# Notebook: a nanobody against the tryptophan-rich face of a TlpA family protein

The target is a TlpA family disulfide reductase from a Saprospirales bacterium, and the binder is a nanobody. The chosen site poses a mixed chemical problem. Exposed aromatic and greasy side chains call for nonpolar partners, but charged and polar groups sit close among them, and burying those without a partner is costly. A binder has to satisfy both kinds of surface with a few short loops.

Nothing described here was made or tested in a laboratory; the structures and the binding effects alike are computed predictions.

Target sequence: MKIILVALGLLLGANFSDAGDFAQKADRVSKVDVLNFDELEPMLCPERAGEETMVVNFFATWCQPCVKEMPYFLELYEEYREEGLRFIIVSLDFPQHLESRLLPFIEENNIEVEVYLLDDTRQNYWIPKVSEDWSGSIPATIVCNGEVRKFYEREFHNTGELKEVVDPLLFN

Starting nanobody sequence: QVQLVESGGGLVQPRGSLRLSCAASGFTVSSAAISWYRQAPGKEREMVSTIFGDGSIENYSDSVKGRFTISRDNAKNTVYLHMNSLKPEDTAVYYCNAYLLRLDPWGQGTQVTVSS

Predicted complex (target, then binder):
Amino acid sequence: MKIILVALGLLLGANFSDAGDFAQKADRVSKVDVLNFDELEPMLCPERAGEETMVVNFFATWCQPCVKEMPYFLELYEEYREEGLRFIIVSLDFPQHLESRLLPFIEENNIEVEVYLLDDTRQNYWIPKVSEDWSGSIPATIVCNGEVRKFYEREFHNTGELKEVVDPLLFN
Amino acid sequence: QVQLVESGGGLVQPRGSLRLSCAASGFTVSSAAISWYRQAPGKEREMVSTIFGDGSIENYSDSVKGRFTISRDNAKNTVYLHMNSLKPEDTAVYYCNAYLLRLDPWGQGTQVTVSS
């Protein structure tokens, strides 16, 4: 089902009181770009990144298995960042929950990787563009390197499971 | 194949109660955000309430505040809308849907009619 999120403008431009507090709040909001799929798609596994291994994780803060697996992705990233691994998180939280859910989650988990919030109610348009057989269920993960792209519609239960799908692309 | 099926509607007297069911197959309700909507004749479809995968709840309609409660039974893979103190203006087709699932177009829904 699609939720009509008419209140997005309130999240992006409402606060202009205290200059110091306003600047800090604006910086946090501006650090998580809210994108439609046409804006997001070029960032996912770009073709010219033939030497770059990328992991893209689709999650939402209200998705229990998504939250449960996140520490394993963060551990993998910390271990493999010096090996050239790039990690992108795509949040499917409702845009109206950016400040109430997503930003607190990022802060609580010390997430310093790229995070985008996908705001696109055209699920039947963009879900097949991510992976033709994807039902839309999360968690879901893309692992890619150049022309190789793998899609996993599943929860990962430890960092070792992630290494099984990442190592072949990163080290070979 | 993912599917949501609404049931439990019917004809009820004012101040009566009904429990609507939204039975899911092909996915687990605890991993999704599931909402109830309603559409009265000649009106736009409106969101009533959402239950999120983590169990949190959002309610959107002031007109049903305190009277309708959304809940979930994970063992039965079903979401409910508990409707109490029903009024004629609650007459509508009620739909459930899951955010992010490829469930367009809307299902058939379940008719709730509150006699006047």

Both chains are numbered sequentially from their first residue, so the nanobody numbers do not follow an antibody scheme. On the target, W62, F94, W126, I127 and P128 supply much of the nonpolar surface, while H97, R101, Q123, N124, E132 and D133 supply polarity and charge. In the starting model, binder F52 and Y99 lay against target W62 and F94, binder D54 formed a salt bridge with target R101, and binder E58 hydrogen-bonded to target H97. Each design below was compared with the parent, meaning the best design up to that point.

## R102M

This design replaced R102, in the binder's CDR3, with methionine. The replacement was predicted to be harmful, and the parent was kept. R102 had rested against target I127 and P128; M102 kept both contacts and added N124. More nonpolar contact did not help, then. One possible reason is the lost positive charge, since the acidic target residues E132 and D133 belong to the same site.

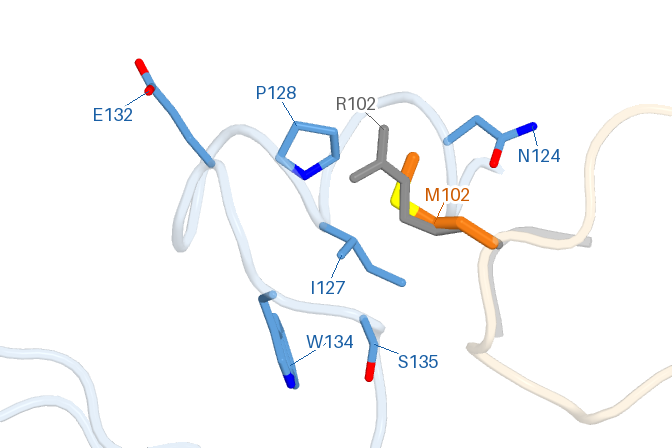
Close-up of R102M, with the old side chain in gray, the new one in orange and target residues N124, I127, P128, E132, W134 and S135 in blue. Throughout, dashed lines are the polar contacts of just the one model drawn; only those that persist from model to model count as bonds in the text.

## L100G

Here L100, also in CDR3, became glycine. The replacement was predicted to be harmless, with no real change in affinity, and the parent stayed in place. L100 had packed against target L92, W126 and I138. G100 made only glancing contact, with Q123, I127 and S135 to S137. Elsewhere, the side chain of binder Y99 gained a hydrogen bond to the backbone of target L118, which may have offset part of the lost nonpolar contact.

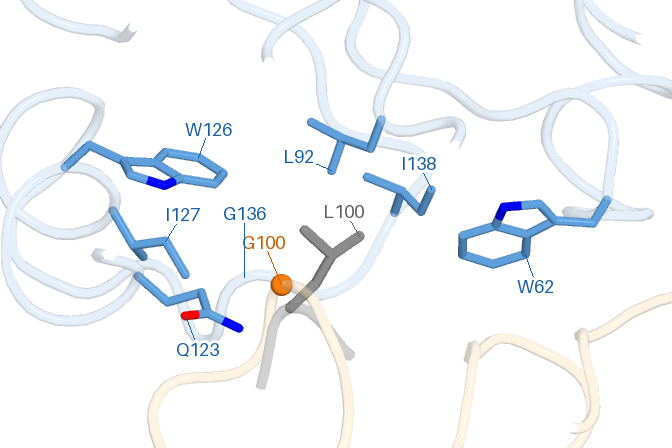
Close-up of L100G, showing target residues W62, L92, Q123, W126, I127, G136 and I138.

## Y99S

Serine took the place of Y99 in CDR3. The modelled interaction became far weaker, so the parent was retained. Y99 had covered both target W62 and F94, whereas S99 reached only F94. Its neighbour L100 also lost its contact with target W126. Serine is small and has no aromatic ring, so it probably could not cover the tryptophan as tyrosine had.

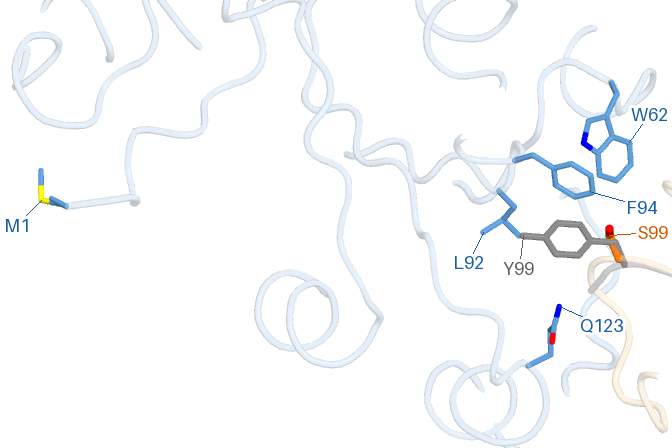
Close-up of Y99S, showing target residues M1, W62, L92, F94 and Q123.

## L101F

In this design L101, the next CDR3 residue, was exchanged for phenylalanine. Predicted affinity was about level with the parent's, and the parent was not replaced. Both side chains rested on target S137, and no other contact change was seen. The larger aromatic ring found no additional partner in the model, which fits the flat result.

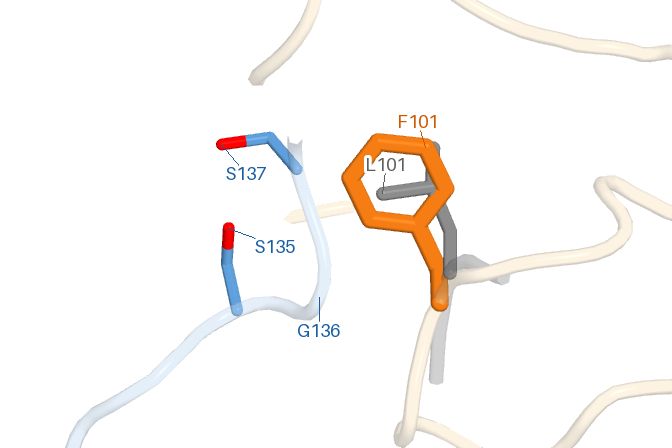
Close-up of L101F, showing target residues S135, G136 and S137.

## A98I

A98 sits at the start of CDR3, just before Y99, and was changed to isoleucine. The modelled interface deteriorated severely, and the parent was kept. A98 had made no steady contact with the target, so no direct partner was lost. With I98 the prediction no longer settled on a dependable binding arrangement. The bulkier side chain may have disturbed the loop itself, but the contacts cannot show this.

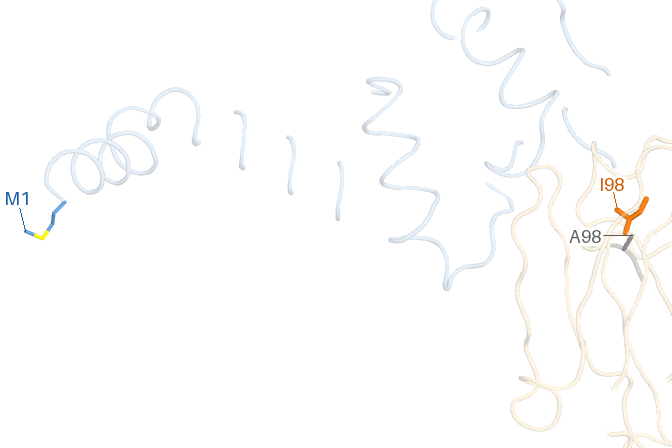
Close-up of A98I, showing target residue M1.

## F52I

F52, in CDR2, was replaced by isoleucine. This was predicted to be strongly harmful, and the parent carried on unchanged. F52 had packed against target W62, F94 and H97, a cluster of aromatic side chains. With I52 the model gave no trustworthy placement of the binder. Isoleucine is greasy but not aromatic, so greasiness alone was probably not enough here.

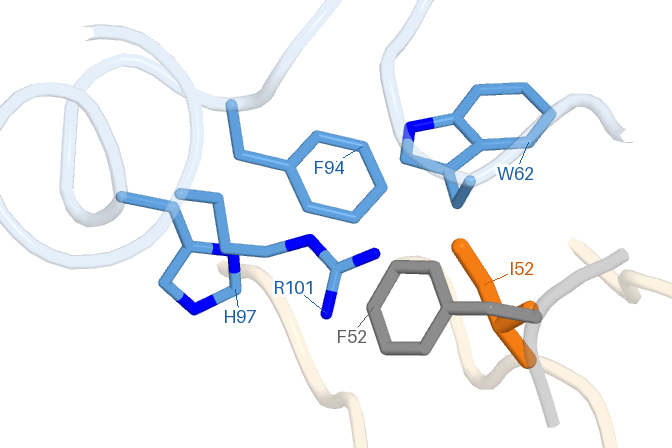
Close-up of F52I, showing target residues W62, F94, H97 and R101.

## S31G

This design put glycine in place of S31, in CDR1. Predicted affinity was higher, and S31G was carried forward into the new parent. S31 had only brushed target W62 and I138. G31 made similarly light contact, now spread over W62, C63, P65 and I138. Removing the small polar side chain may have let the loop lie a little closer to this surface.

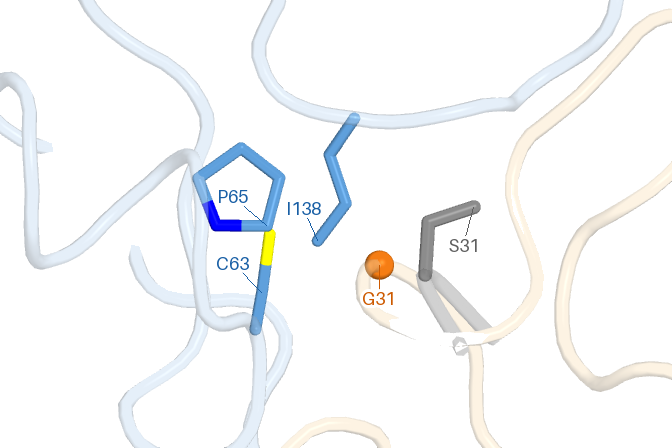
Close-up of S31G, showing target residues C63, P65 and I138.

## S30T

Next to that glycine, S30 in CDR1 was changed to threonine. The modelled interaction became stronger, and this design, holding both S30T and S31G, became the parent. Residue 30 kept the same contacts: a backbone-to-backbone hydrogen bond with target Q64 and packing against that residue. Binder L100 meanwhile lost a contact with target Q123. Threonine carries one more methyl group than serine, but the listed contacts do not explain the gain.

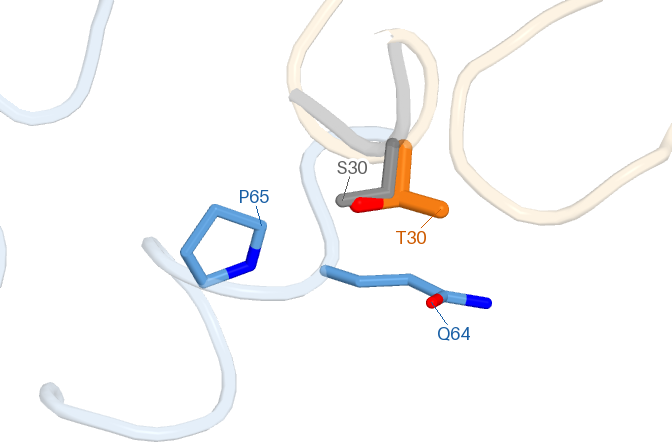
Close-up of S30T, showing target residues Q64 and P65.

## T30R, G31I and L100R

Three replacements were made together: T30R and G31I in CDR1, and L100R in CDR3. The combination was predicted to be strongly harmful, and none of it was kept. R30 lost the steady contacts with target Q64, and I31 touched only W62. R100 still lay against target L92, and its side chain hydrogen-bonded to the backbone of L118 and D120, but it gave up W126. Binder G53 lost its backbone hydrogen bond with target W62, and Y99 lost its packing there. D54 gained contact with Q64. Bulk and added charge may both have contributed, but the blame cannot be divided among the three.

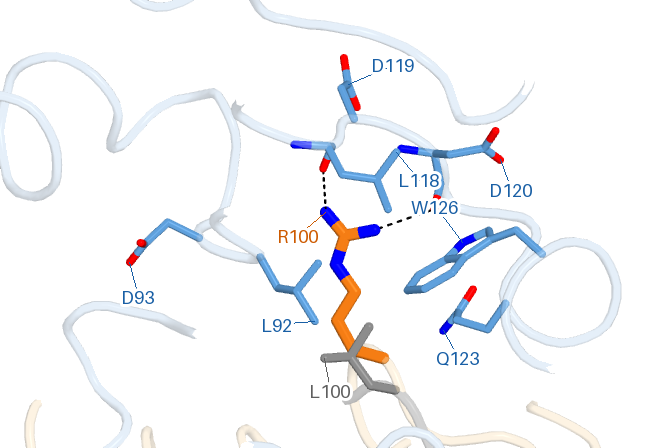
Close-up of L100R from the triple replacement, showing target residues L92, D93, L118, D119, D120, Q123 and W126.

## F52A

Position 52 in CDR2 was revisited, this time with alanine. The modelled interface again deteriorated severely, and the parent was retained. F52 had still been packed against target W62, F94 and H97, and with A52 no reliable binding arrangement emerged. Alanine is too small to cover that surface. Together with the isoleucine result, this suggests that the aromatic ring itself matters.

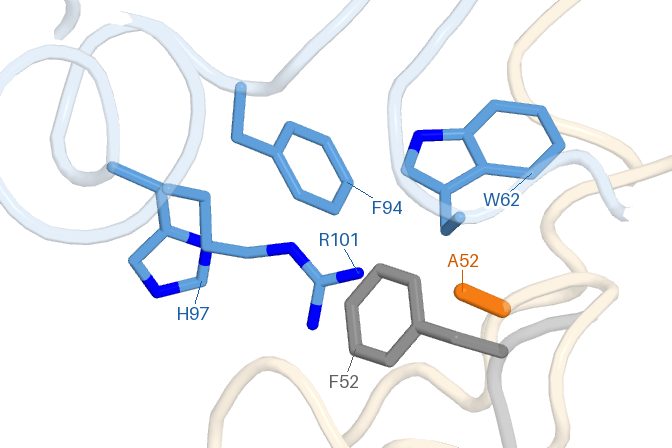
Close-up of F52A, showing target residues W62, F94, H97 and R101.

## G53L

The neighbouring CDR2 residue, G53, was replaced by leucine. Predicted affinity was far lower, and the parent stayed as it was. G53 had contributed a backbone-to-backbone hydrogen bond with target W62. With L53 the model offered no dependable pose in which to look for that bond. Glycine has no side chain, so leucine's bulk may simply not fit so close to the target.

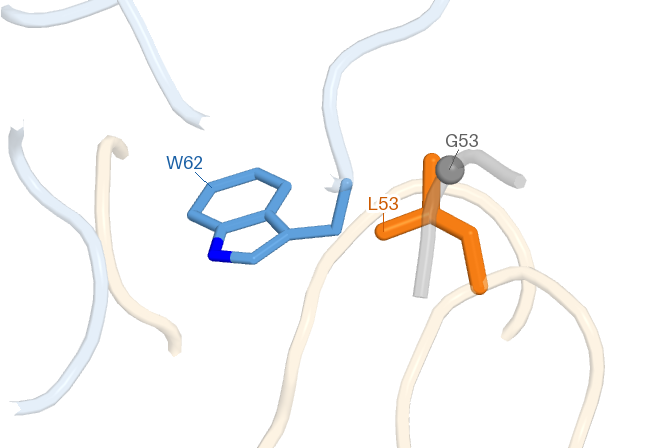
Close-up of G53L, showing target residue W62.

## V29I, L100M and L103D

This design combined V29I in CDR1 with L100M and L103D in CDR3. Together they were predicted to be helpful, and all three joined S30T and S31G in the parent. I29, like V29, had no steady target contact. M100 kept its packing against target W126 but lost L92. D103 gained a hydrogen bond from its backbone to target N124, and the unchanged D104 gained one to Q123. These new polar contacts may account for some of the improvement, but no design separated the three replacements.

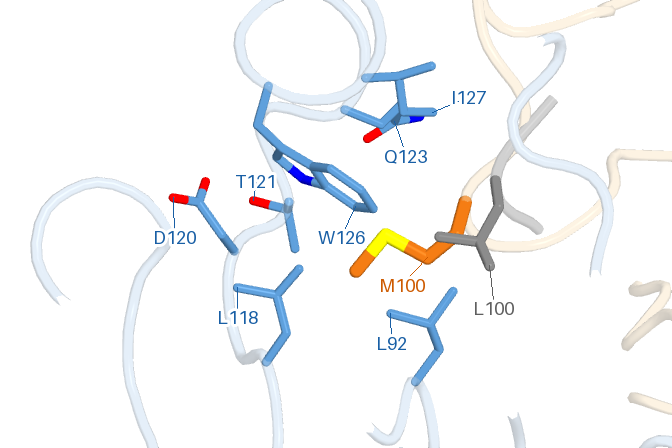
Close-up of L100M from the triple replacement, showing target residues L92, L118, D120, T121, Q123, W126 and I127.

## G31R

Position 31 in CDR1 was changed again, from glycine to arginine. The replacement was predicted to be harmful, and the parent kept its glycine. R31 made firmer contacts of its own than G31 had: it packed against target P65, and its side chain hydrogen-bonded to the backbone of I138. Binder Y99, however, lost its packing against target W62. A long side chain may have won its contacts at the expense of that aromatic one.

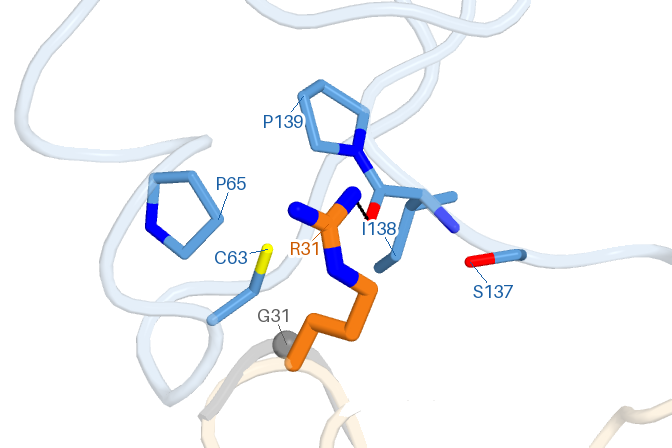
Close-up of G31R, showing target residues C63, P65, S137, I138 and P139.

## G31N, E58T and D103N

Three positions changed at once: G31N in CDR1, E58T in CDR2 and D103N in CDR3. The modelled interaction became far weaker, and the parent was kept. In the parent, G31 lightly touched target W62, C63, P65 and I138, E58 hydrogen-bonded to H97, and the backbone of D103 bonded to N124. None of these could be followed, because the new model had no dependable pose. Two negative charges were removed, which may have mattered, but the replacements were not tested apart.

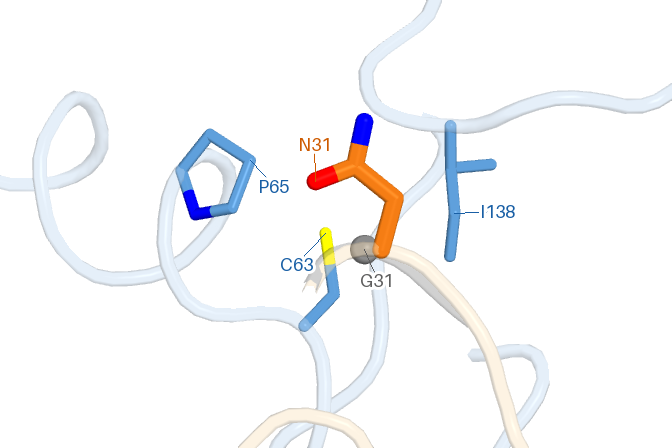
Close-up of G31N from the triple replacement, showing target residues C63, P65 and I138.

## R102W

Tryptophan replaced R102 in CDR3. This was predicted to be strongly harmful, and the parent was left unchanged. By this stage R102 did more than in the starting model: it packed against target I127, P128 and S135, its side chain hydrogen-bonded to the backbone of E132 and W134, and its own backbone bonded to that of S135. W102 kept I127 and P128 and gained N124, but lost all those hydrogen bonds. Y99 and M100 gained contact with target L92, while L101 lost G136 and S137 and D104 lost its bond to Q123. Tryptophan brings nonpolar surface but no positive charge, which probably suits this mixed patch poorly.

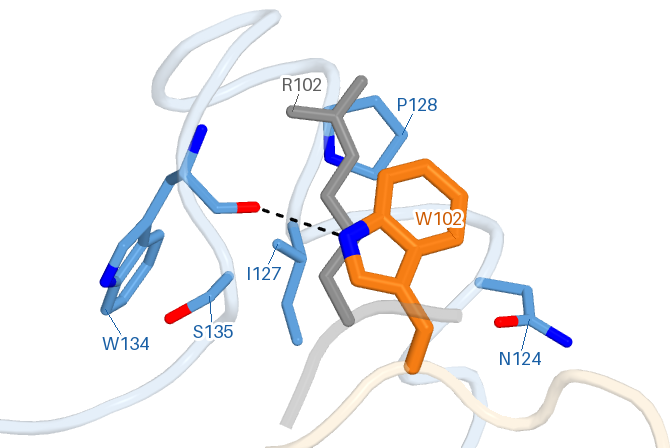
Close-up of R102W, with the old binder laid onto the new pose and target residues N124, I127, P128, W134 and S135 drawn.

## The best design overall

The best design was the last parent, which carried V29I, S30T, S31G, L100M and L103D. Its predicted affinity was far higher than that of the starting nanobody, and its interface was modelled with confidence.

Final nanobody sequence: QVQLVESGGGLVQPRGSLRLSCAASGFTITGAAISWYRQAPGKEREMVSTIFGDGSIENYSDSVKGRFTISRDNAKNTVYLHMNSLKPEDTAVYYCNAYMLRDDPWGQGTQVTVSS

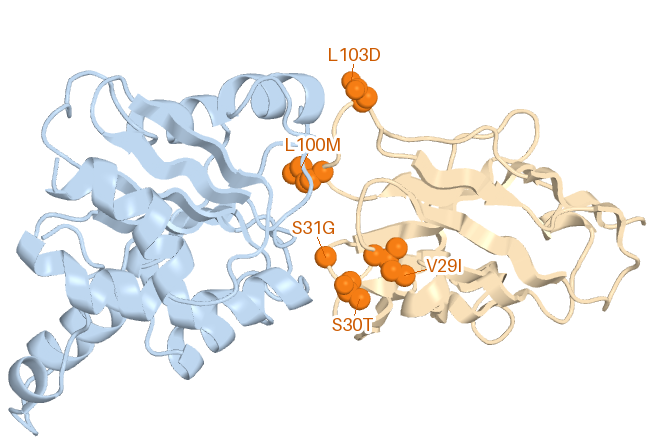
The whole final complex, with the target in pale blue, the binder in pale orange and the side chains that differ from the start as orange spheres.

## What this target wants from a binder

The predictions favor an aromatic core over target W62 and F94. At binder position 52 phenylalanine was preferred, since both isoleucine and alanine were strongly harmful. At position 99 tyrosine far outperformed serine, though no other aromatic was tried.

Around that core, they favor arginine at position 102, where it can combine nonpolar contact with hydrogen bonds near target E132 and W134. Methionine and tryptophan both kept the greasy contacts there and still scored worse. Glycine was favored at 53, close to W62, and at 31, where arginine alone was harmful; isoleucine and asparagine at 31 failed only in company with other changes. Small alanine was favored at 98.

Position 30 favored threonine over serine, for reasons the contacts leave open. Positions 100 and 101 looked more forgiving: glycine at 100 and phenylalanine at 101 changed little. Methionine at 100 and aspartate at 103 belonged to a helpful set, but their separate worth is unknown, as is the harm done by arginine at 100. D54 and S56, which meet target R101, were never varied, and E58, which meets H97, was changed only within a group, so keeping them is a cautious choice rather than a tested one.

What the predictions advise against is trimming the aromatic residues over W62, adding bulk to the tight glycine and alanine positions, and trading the arginine at 102 for a purely greasy contact.